# Fitting a nanobody to the aromatic loop of a DUF1033 protein

A tryptophan sits in a loop of this DUF1033 family protein from Bacillaceae, followed directly by two phenylalanines. The starting binder, a 118-residue nanobody, lay across all three rings.

Target sequence: MILYQMKNLVQFIRRIRRCIFMASYSVIRMSGEAEPWWFFSDWEKDITEKMEFTNEKEAFEQFLALVRELSGEYKNRKQKKNTVAFWDEGEKVFCESCDDDLQIYHGLILMDGKDLKVFTNEEKQELQTVMENVVPR

Starting nanobody: QVQLVESGGGLVQPGGSLRLSCVDSRSDIGRYSYNWYRQAPGKERELVAALNVYFGPDYADSVKGRFTISRDNAKNTVYLQMRDLKPEDTAVYYCNLQEGLWASGNPWGQGTQVTVSS

Predicted starting complex, target first:
């Protein structure tokens, strides 16, 4: 039961924070020169947006909404595990250290706390439907 | 300064195997993610395998089931074991240490040539 204690905001915030960290789901946006599913060292430093939820269904619905939105914005997309990558072939950046252009990817990730979210069969089917049916604008 | 040295490339027949090595001059490779890239003539450099410190190894679809990335911390060496090699695997293979999604972090190695031809 949520406490209605309004006199001690510090203790109230501390209790809420403890509950959230024990059960939070995250919908994460990131961009870089590789797909989001590689999870390179310090990958969290490349996060551009992170939305946290205590409810798994709400997190998945937000993830799908973003998959739908980005599927309309980018010509290419690919799903792997708990991630989707979006890209256009023309969006590249020169890499001086490799003397070559590298493809820019825009990533979406759904995390279960610090773990990779494993989709249920129903979630897989919903995601596949969005990935197959949304046409880039 | 980090220096990555690749070796183990060569000429091999289709269906053959090679084991690539990447030696990192630093003594503590267990803390880092290492990647193998390849670049065929006239093609873009592509990531083929990553040894992730958080979630374990991962592979590009084109090599999954045929390539295995691993490390030996005592030897400061990362390996790419390649099996069932095909002509389309012909490329220069590069080892890279990467932090985050931006490859311009650490220096690349010089690469090792793998040629698959009958």
């Amino acid at each position: 039961m949520i406490l209605y204690q309004m006199k001690n905001l510090v203790q109230f915030i501390r209790r809420i924070r403890r509950c959230i960290f024990m059960a939070s789901y995250s919908v994460i946006r990131m961009s870089g020169e590789a797909e989001p599913w590689w999870f390179f060292s310090d990958w969290e430093k490349d996060i551009t947006e992170k939305m946290e939820f205590t409810n798994e269904k709400e997190a998945f619905e937000q993830f799908l909404a973003l998959v739908r939105e980005l599927s309309g914005e980018y010509k290419n997309r690919k799903q792997k595990k708990n991630t989707v990558a979006f890209w256009d072939e023309g969006e590249k950046v020169f890499c001086e250290s490799c003397d070559d252009d590298l493809q820019i990817y825009h990533g979406l990730i759904l995390m279960d706390g610090k773990d990779l979210k494993v989709f249920t069969n129903e979630e897989k089917q919903e995601l596949q439907t969005v990935m197959e049916n949304v046409v880039p604008r | 300064q980090v220096q990555l040295v690749e070796s183990g490339g060569g000429l091999v027949q289709p269906g053959g195997s090679l084991r690539l090595s990447c030696v990192d001059s630093r003594s503590d490779i267990g803390r880092y993610s290492y990647n193998w890239y390849r670049q065929a003539p006239g093609k873009e450099r592509e990531l083929v395998a990553a040894l992730n410190v958080y979630f374990g190894p991962d592979y590009a679809d084109s090599v999954k089931g045929r390539f295995t990335i691993s490390r030996d911390n005592a030897k400061n060496t990362v390996y790419l074991q390649m099996r069932d090699l095909k002509p389309e695997d012909t490329a220069v293979y590069y080892c890279n240490l990467q932090e985050g999604l931006w490859a311009s972090g650490n220096p690349w190695g010089q690469g090792t040539q793998v040629t698959v031809s009958s």

Every structure and binding outcome here was computed, not measured. Numbering runs sequentially along each chain rather than by an antibody scheme. Each variant changed the running best, initially the starting nanobody.

## Gly100Ala

The binder's Gly100, in CDR3, made a backbone-to-backbone hydrogen bond with target Ser41. Adding Gly100Ala was predicted to make binding weaker. No reliable pose emerged, perhaps because this close approach left no room for a methyl group.

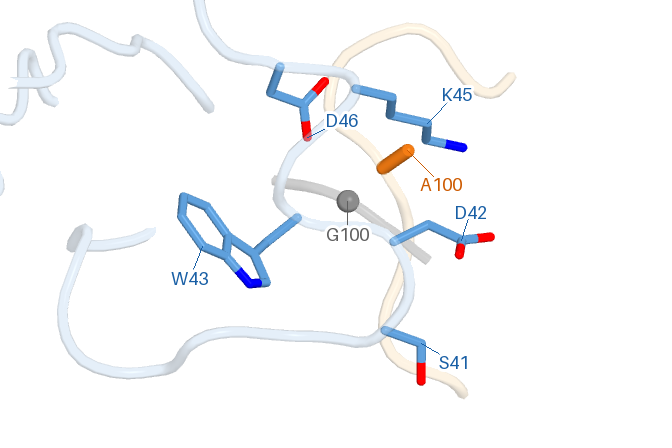
Gly100Ala overlaid on the earlier pose near target Ser41, with the old residue gray, the new one orange and the target blue. Dashes in these pictures mark polar contacts in a single prediction; the discussion ignores those that don't recur across predictions.

## Glu99Asn

The binder's neighboring Glu99 sat near another negative charge, target Asp42. Glu99Asn destabilized the modelled complex, leaving its placement uncertain. Removing a repulsion would normally help, so the contacts did not explain this.

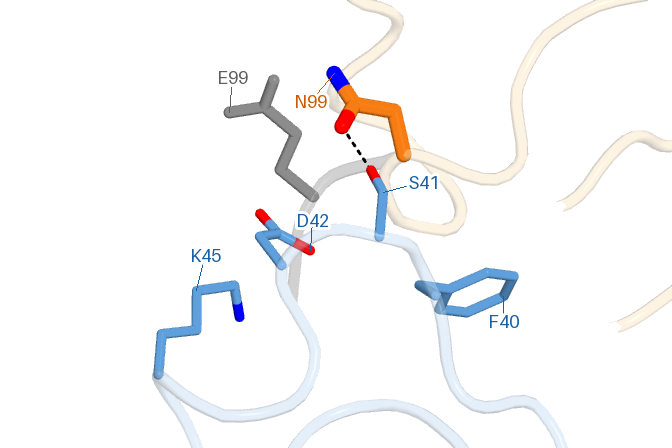
Glu99Asn near target Ser41, Asp42 and Lys45.

## Ser104Glu

Ser104, in the binder's CDR3, only grazed target Glu33, Cys95 and Ser97. Ser104Glu seemed to diminish predicted affinity. The variant found no convincing pose, possibly because it brought an acid close to target Glu33.

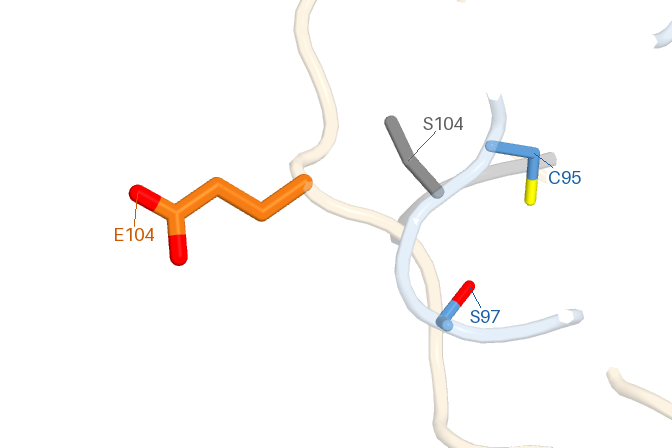
Ser104Glu overlaid on the earlier pose near target Cys95 and Ser97.

## Ala50Tyr and Asp58Tyr

Both CDR2 residues rested against target Trp38, and Asp58 also formed salt bridges with target Lys80 and Lys81. The double variant was a worse predicted binder than the running best, with no dependable pose. Crowding or lost charge pairing could have been responsible.

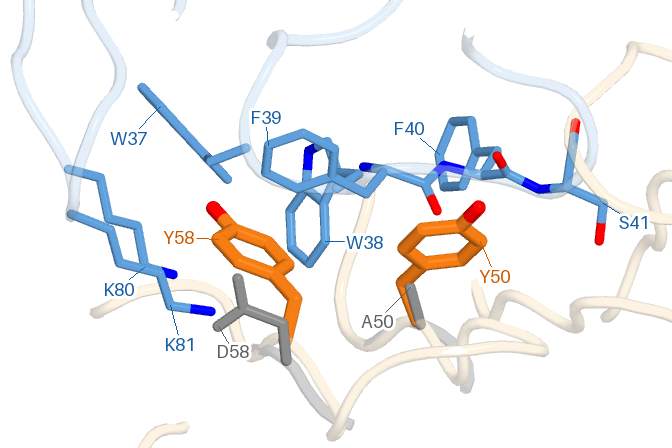
Ala50Tyr and Asp58Tyr overlaid on the earlier pose near target Trp38, Lys80 and Lys81.

## Asn52Ser

The binder's Asn52, in CDR2, hydrogen-bonded to the backbone of target Trp38 and Phe39 and leaned on Phe39. Asn52Ser strengthened predicted binding and was carried forward. Serine kept only the bond to Phe39, suggesting that a compact polar group fitted this spot more comfortably.

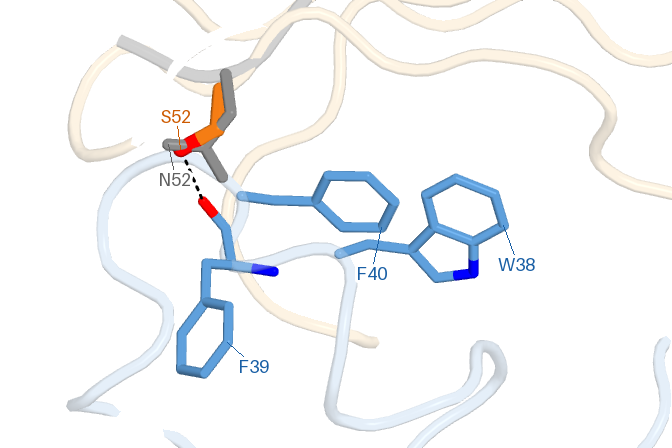
Asn52Ser beside target Trp38, Phe39 and Phe40.

## Gly100Met

The binder's Gly100 still held its backbone bond to target Ser41. Adding Gly100Met was expected to make binding much weaker. The model could not place the variant with confidence, consistent with a shortage of room for side chains here.

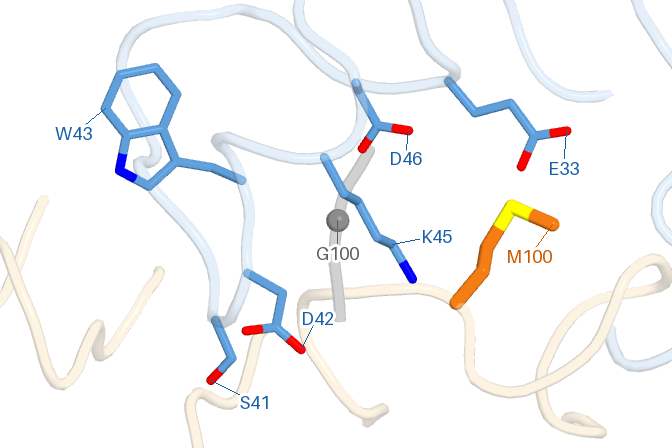
Gly100Met overlaid on the earlier pose near target Ser41, Asp42 and Asp46.

## Asn35Val

Asn35, in the binder's CDR1, lay against target Phe40. Asn35Val stabilized the modelled complex and joined the running best. Valine touched the same ring, and its hydrocarbon surface probably suited that neighbor better than a polar amide did.

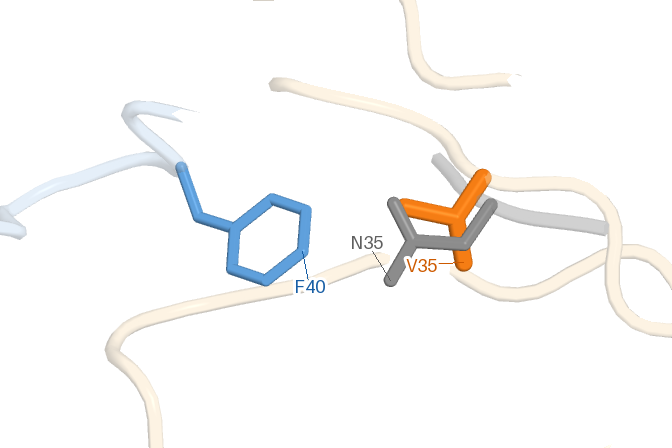
Asn35Val against target Phe40.

## Tyr54Glu and Trp102Asn

Tyr54, in CDR2, contacted target Ser41 and Trp43 and hydrogen-bonded to the Asp42 backbone. Trp102, in CDR3, covered target Ser31, Gly32, Glu33 and Ile104. Together the changes seemed to enhance predicted affinity, and both were kept.

The binder's Glu54 now hydrogen-bonded to target Trp43, while its Asn102 touched target Glu33 and bonded to that residue's backbone. These polar contacts may have outweighed the lost ring packing, though neither change could be credited alone.

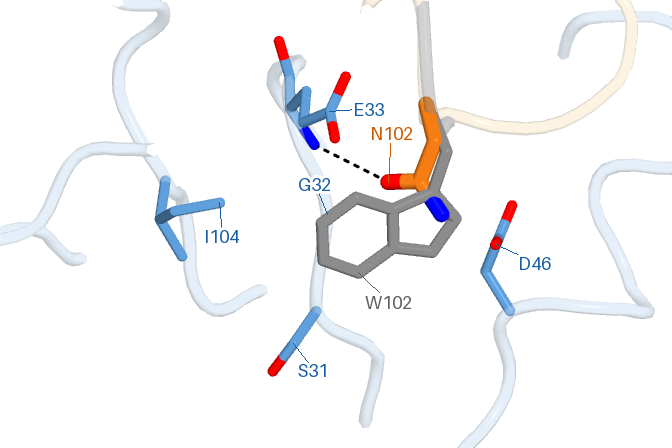
Trp102Asn near target Ser31, Gly32 and Glu33.

## Asp58Ser

The binder's Asp58 touched target Trp38 and paired with target Lys80 and Lys81. The Asp58Ser variant was predicted to be a far worse binder than the running best. Serine kept the Trp38 contact and bonded to the target's Trp37 backbone, but both salt bridges disappeared, along with several contacts elsewhere. The negative charge probably mattered.

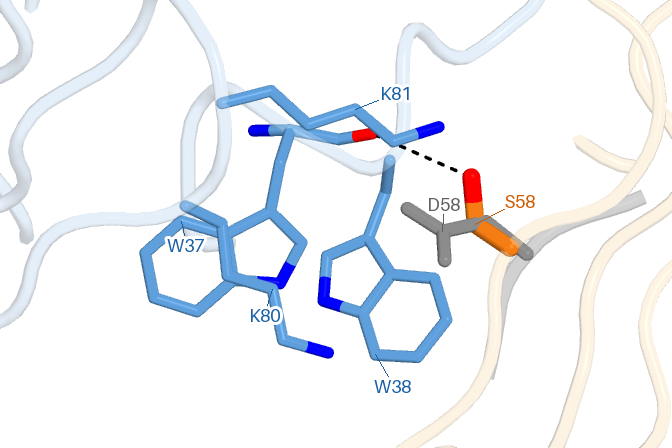
Asp58Ser near target Trp37, Trp38, Lys80 and Lys81.

## Asn102Phe

The binder's Asn102 touched target Glu33 and hydrogen-bonded to its backbone. Asn102Phe weakened computed binding. The ring met target Gly32, Glu33 and Asp46 but could not make that bond, apparently a poor trade on an acidic surface.

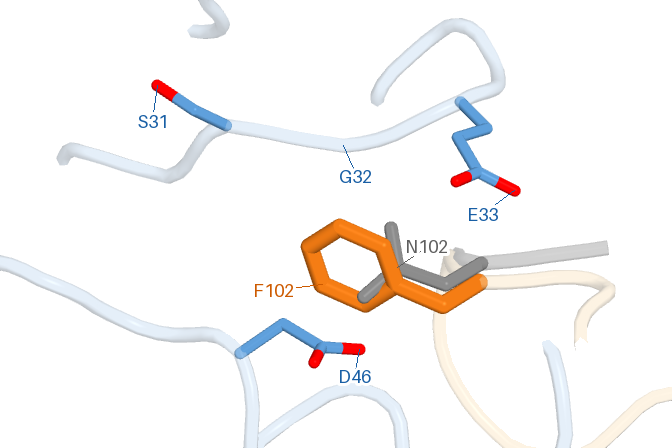
Asn102Phe near target Gly32, Glu33 and Asp46.

## Gly100Ala on the updated nanobody

In the running best, Gly100 remained backbone-bonded to target Ser41. Adding Gly100Ala here was predicted to make binding much weaker. Alanine made no consistent target contact, and the binder's Ser33 lost its hold on target Phe40 and Ser41. One methyl group apparently disturbed the neighboring loop too.

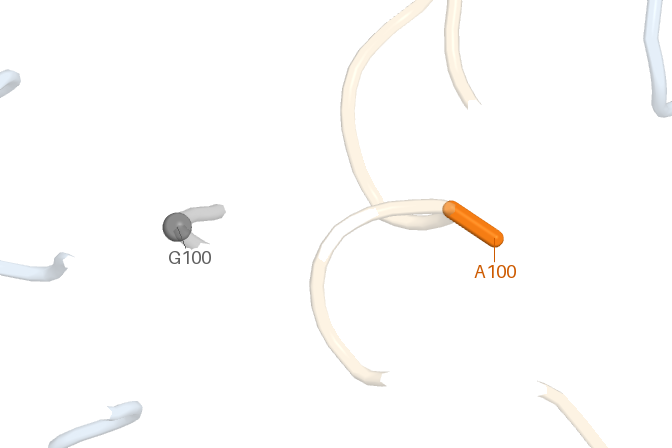
Gly100Ala with the old binder overlaid on the new pose and no target residue close enough to draw.

## Ser104Arg

By now the binder's Ser104 hydrogen-bonded to target Glu33 and touched target Cys95. Ser104Arg left the complex's predicted stability about unchanged and was not adopted. Arginine added a salt bridge to target Glu33 and reached target Val93, but the binder's Asn102 lost its Glu33 contacts, so gain and loss may have cancelled.

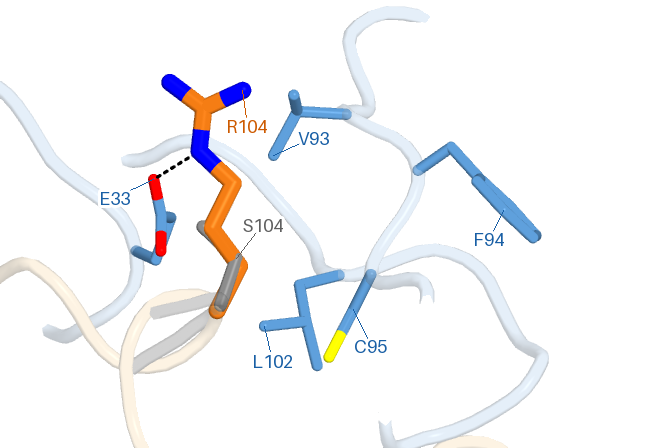
Ser104Arg near target Glu33, Val93 and Cys95.

## Phe55Leu and Asn102Asp

Phe55, in CDR2, lay against target Phe39 and Leu116, while Asn102 bonded to the target's Glu33 backbone. The pair of changes seemed to diminish predicted affinity sharply.

Leucine kept only the Phe39 contact. Aspartate paired with target Lys45 but sat near the acidic target Glu33 and Asp42, and the binder's Ser33 lost contacts. Repulsion, reduced packing or both could have been to blame.

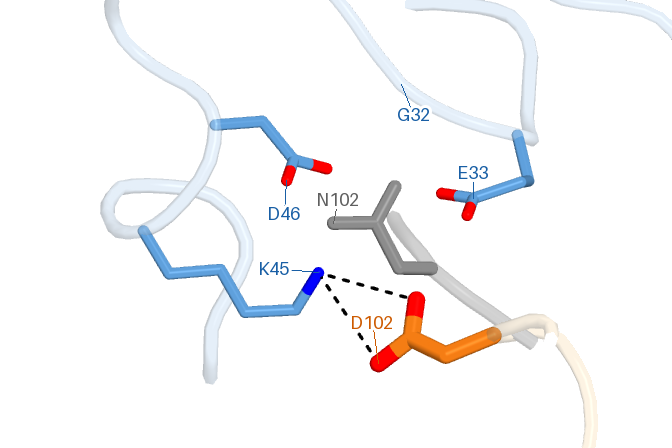
Asn102Asp near target Glu33, Lys45 and Asp46.

## Ser52Ile

The binder's Ser52 hydrogen-bonded to the backbone of target Phe39. The Ser52Ile variant was a far worse predicted binder than the running best. Isoleucine touched target Phe40 instead, and the binder's Ser33 and Glu54 lost hydrogen bonds. A bulky, nonpolar side chain probably pushed this region out of alignment.

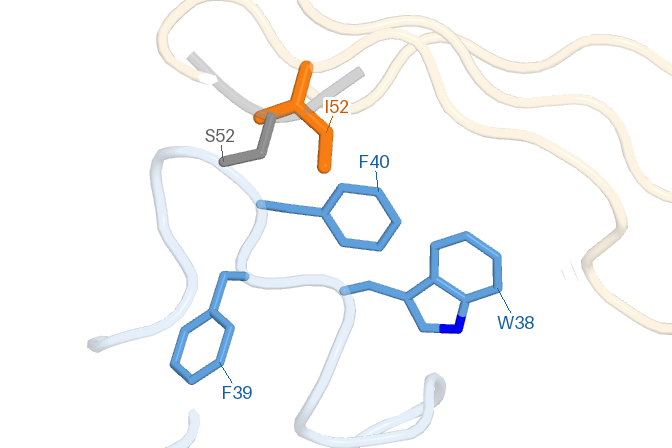
Ser52Ile beside target Trp38, Phe39 and Phe40.

## Ala50Ile and Asp58Tyr

The binder's Ala50 nestled against target Trp38 and Phe40, while its Asp58 touched Trp38 and paired with the two target lysines. These changes greatly weakened predicted binding, and no trustworthy pose resulted. Losing the acid might have been enough, as Asp58Ser suggested, so the effect of Ala50Ile remained unknown.

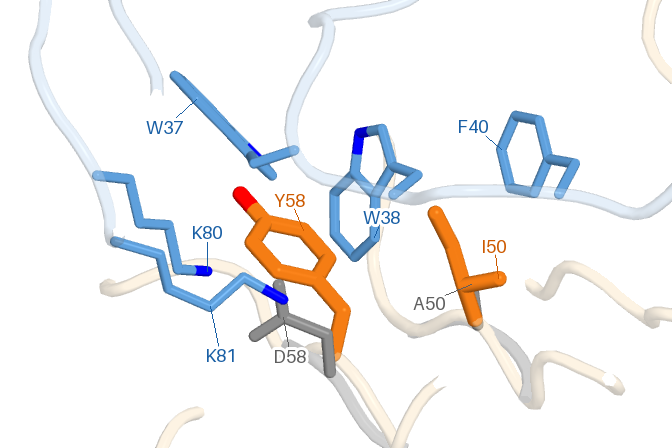
Ala50Ile and Asp58Tyr overlaid on the earlier pose near target Trp38, Phe40, Lys80 and Lys81.

## Glu54Phe

The binder's Glu54 hydrogen-bonded to target Trp43. Adding Glu54Phe was expected to make binding weaker. Phenylalanine lay against target Ser41 and Trp43, much as the original tyrosine had, but that packing apparently did not make up for the missing hydrogen bond.

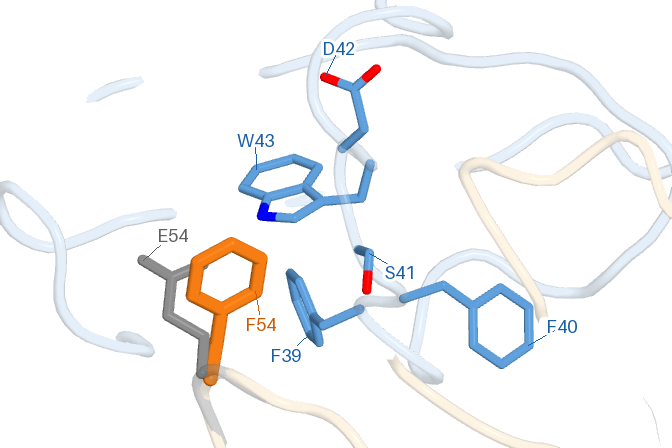
Glu54Phe near target Ser41, Asp42 and Trp43.

## Gly100Arg

The binder's Gly100 met target Ser41 backbone to backbone. Gly100Arg strongly destabilized the modelled complex. Arginine formed salt bridges with target Asp42 and Asp46, yet the backbone bond was gone, as were the contacts from binder Ser33 to target Phe40 and Ser41. Favorable charges seemingly could not compensate for losing the close fit.

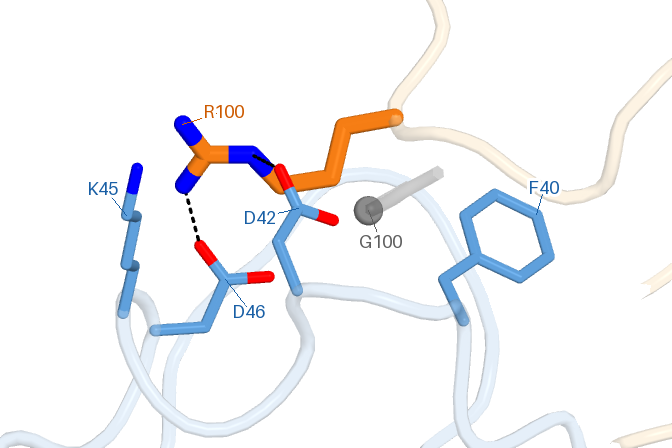
Gly100Arg near target Phe40, Asp42, Lys45 and Asp46, with the old binder overlaid on the new pose.

## What this target wants from a binder

The overall best design carried Asn35Val, Asn52Ser, Tyr54Glu and Trp102Asn. It had a confidently modelled interface and was predicted to bind far better than the starting nanobody.

Final nanobody: QVQLVESGGGLVQPGGSLRLSCVDSRSDIGRYSYVWYRQAPGKERELVAALSVEFGPDYADSVKGRFTISRDNAKNTVYLQMRDLKPEDTAVYYCNLQEGLNASGNPWGQGTQVTVSS

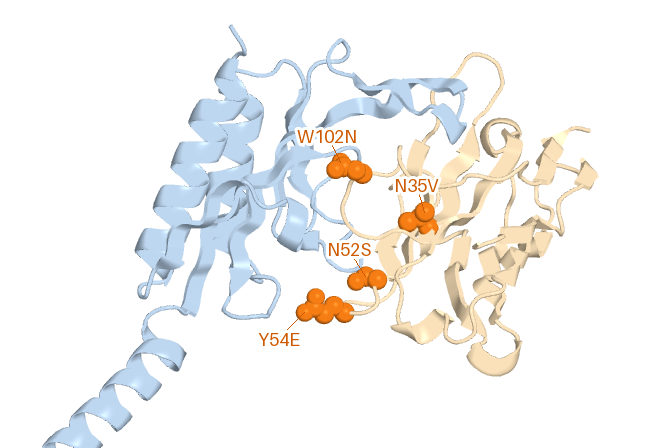
The final complex, with the target pale blue, the binder pale orange and the changed side chains as orange spheres.

The predictions favored nonpolar cover for the target's Trp38, Phe39 and Phe40, supplied by the binder's Val35, Leu47, Ala50, Phe55 and Leu101. Of these, only valine was shown to help in a single change. The target's backbone called for a close approach, with glycine at binder position 100, a small polar serine at 52, and binder Ser33 bonded to target Ser41.

Around that core, the predictions favored an acid at binder position 58 facing target Lys80 and Lys81, and hydrogen-bonding side chains such as glutamate at 54 and asparagine at 102. Position 104 tolerated serine or arginine, and Glu99 fared better than asparagine despite its acidic neighbor.

The changes to avoid, by these predictions, were any side chain at binder position 100, nonpolar bulk at 52, loss of the charge at 58, phenylalanine at 54 or 102, and an added acid near target Glu33. New salt bridges or packing did not help when they displaced existing backbone hydrogen bonds.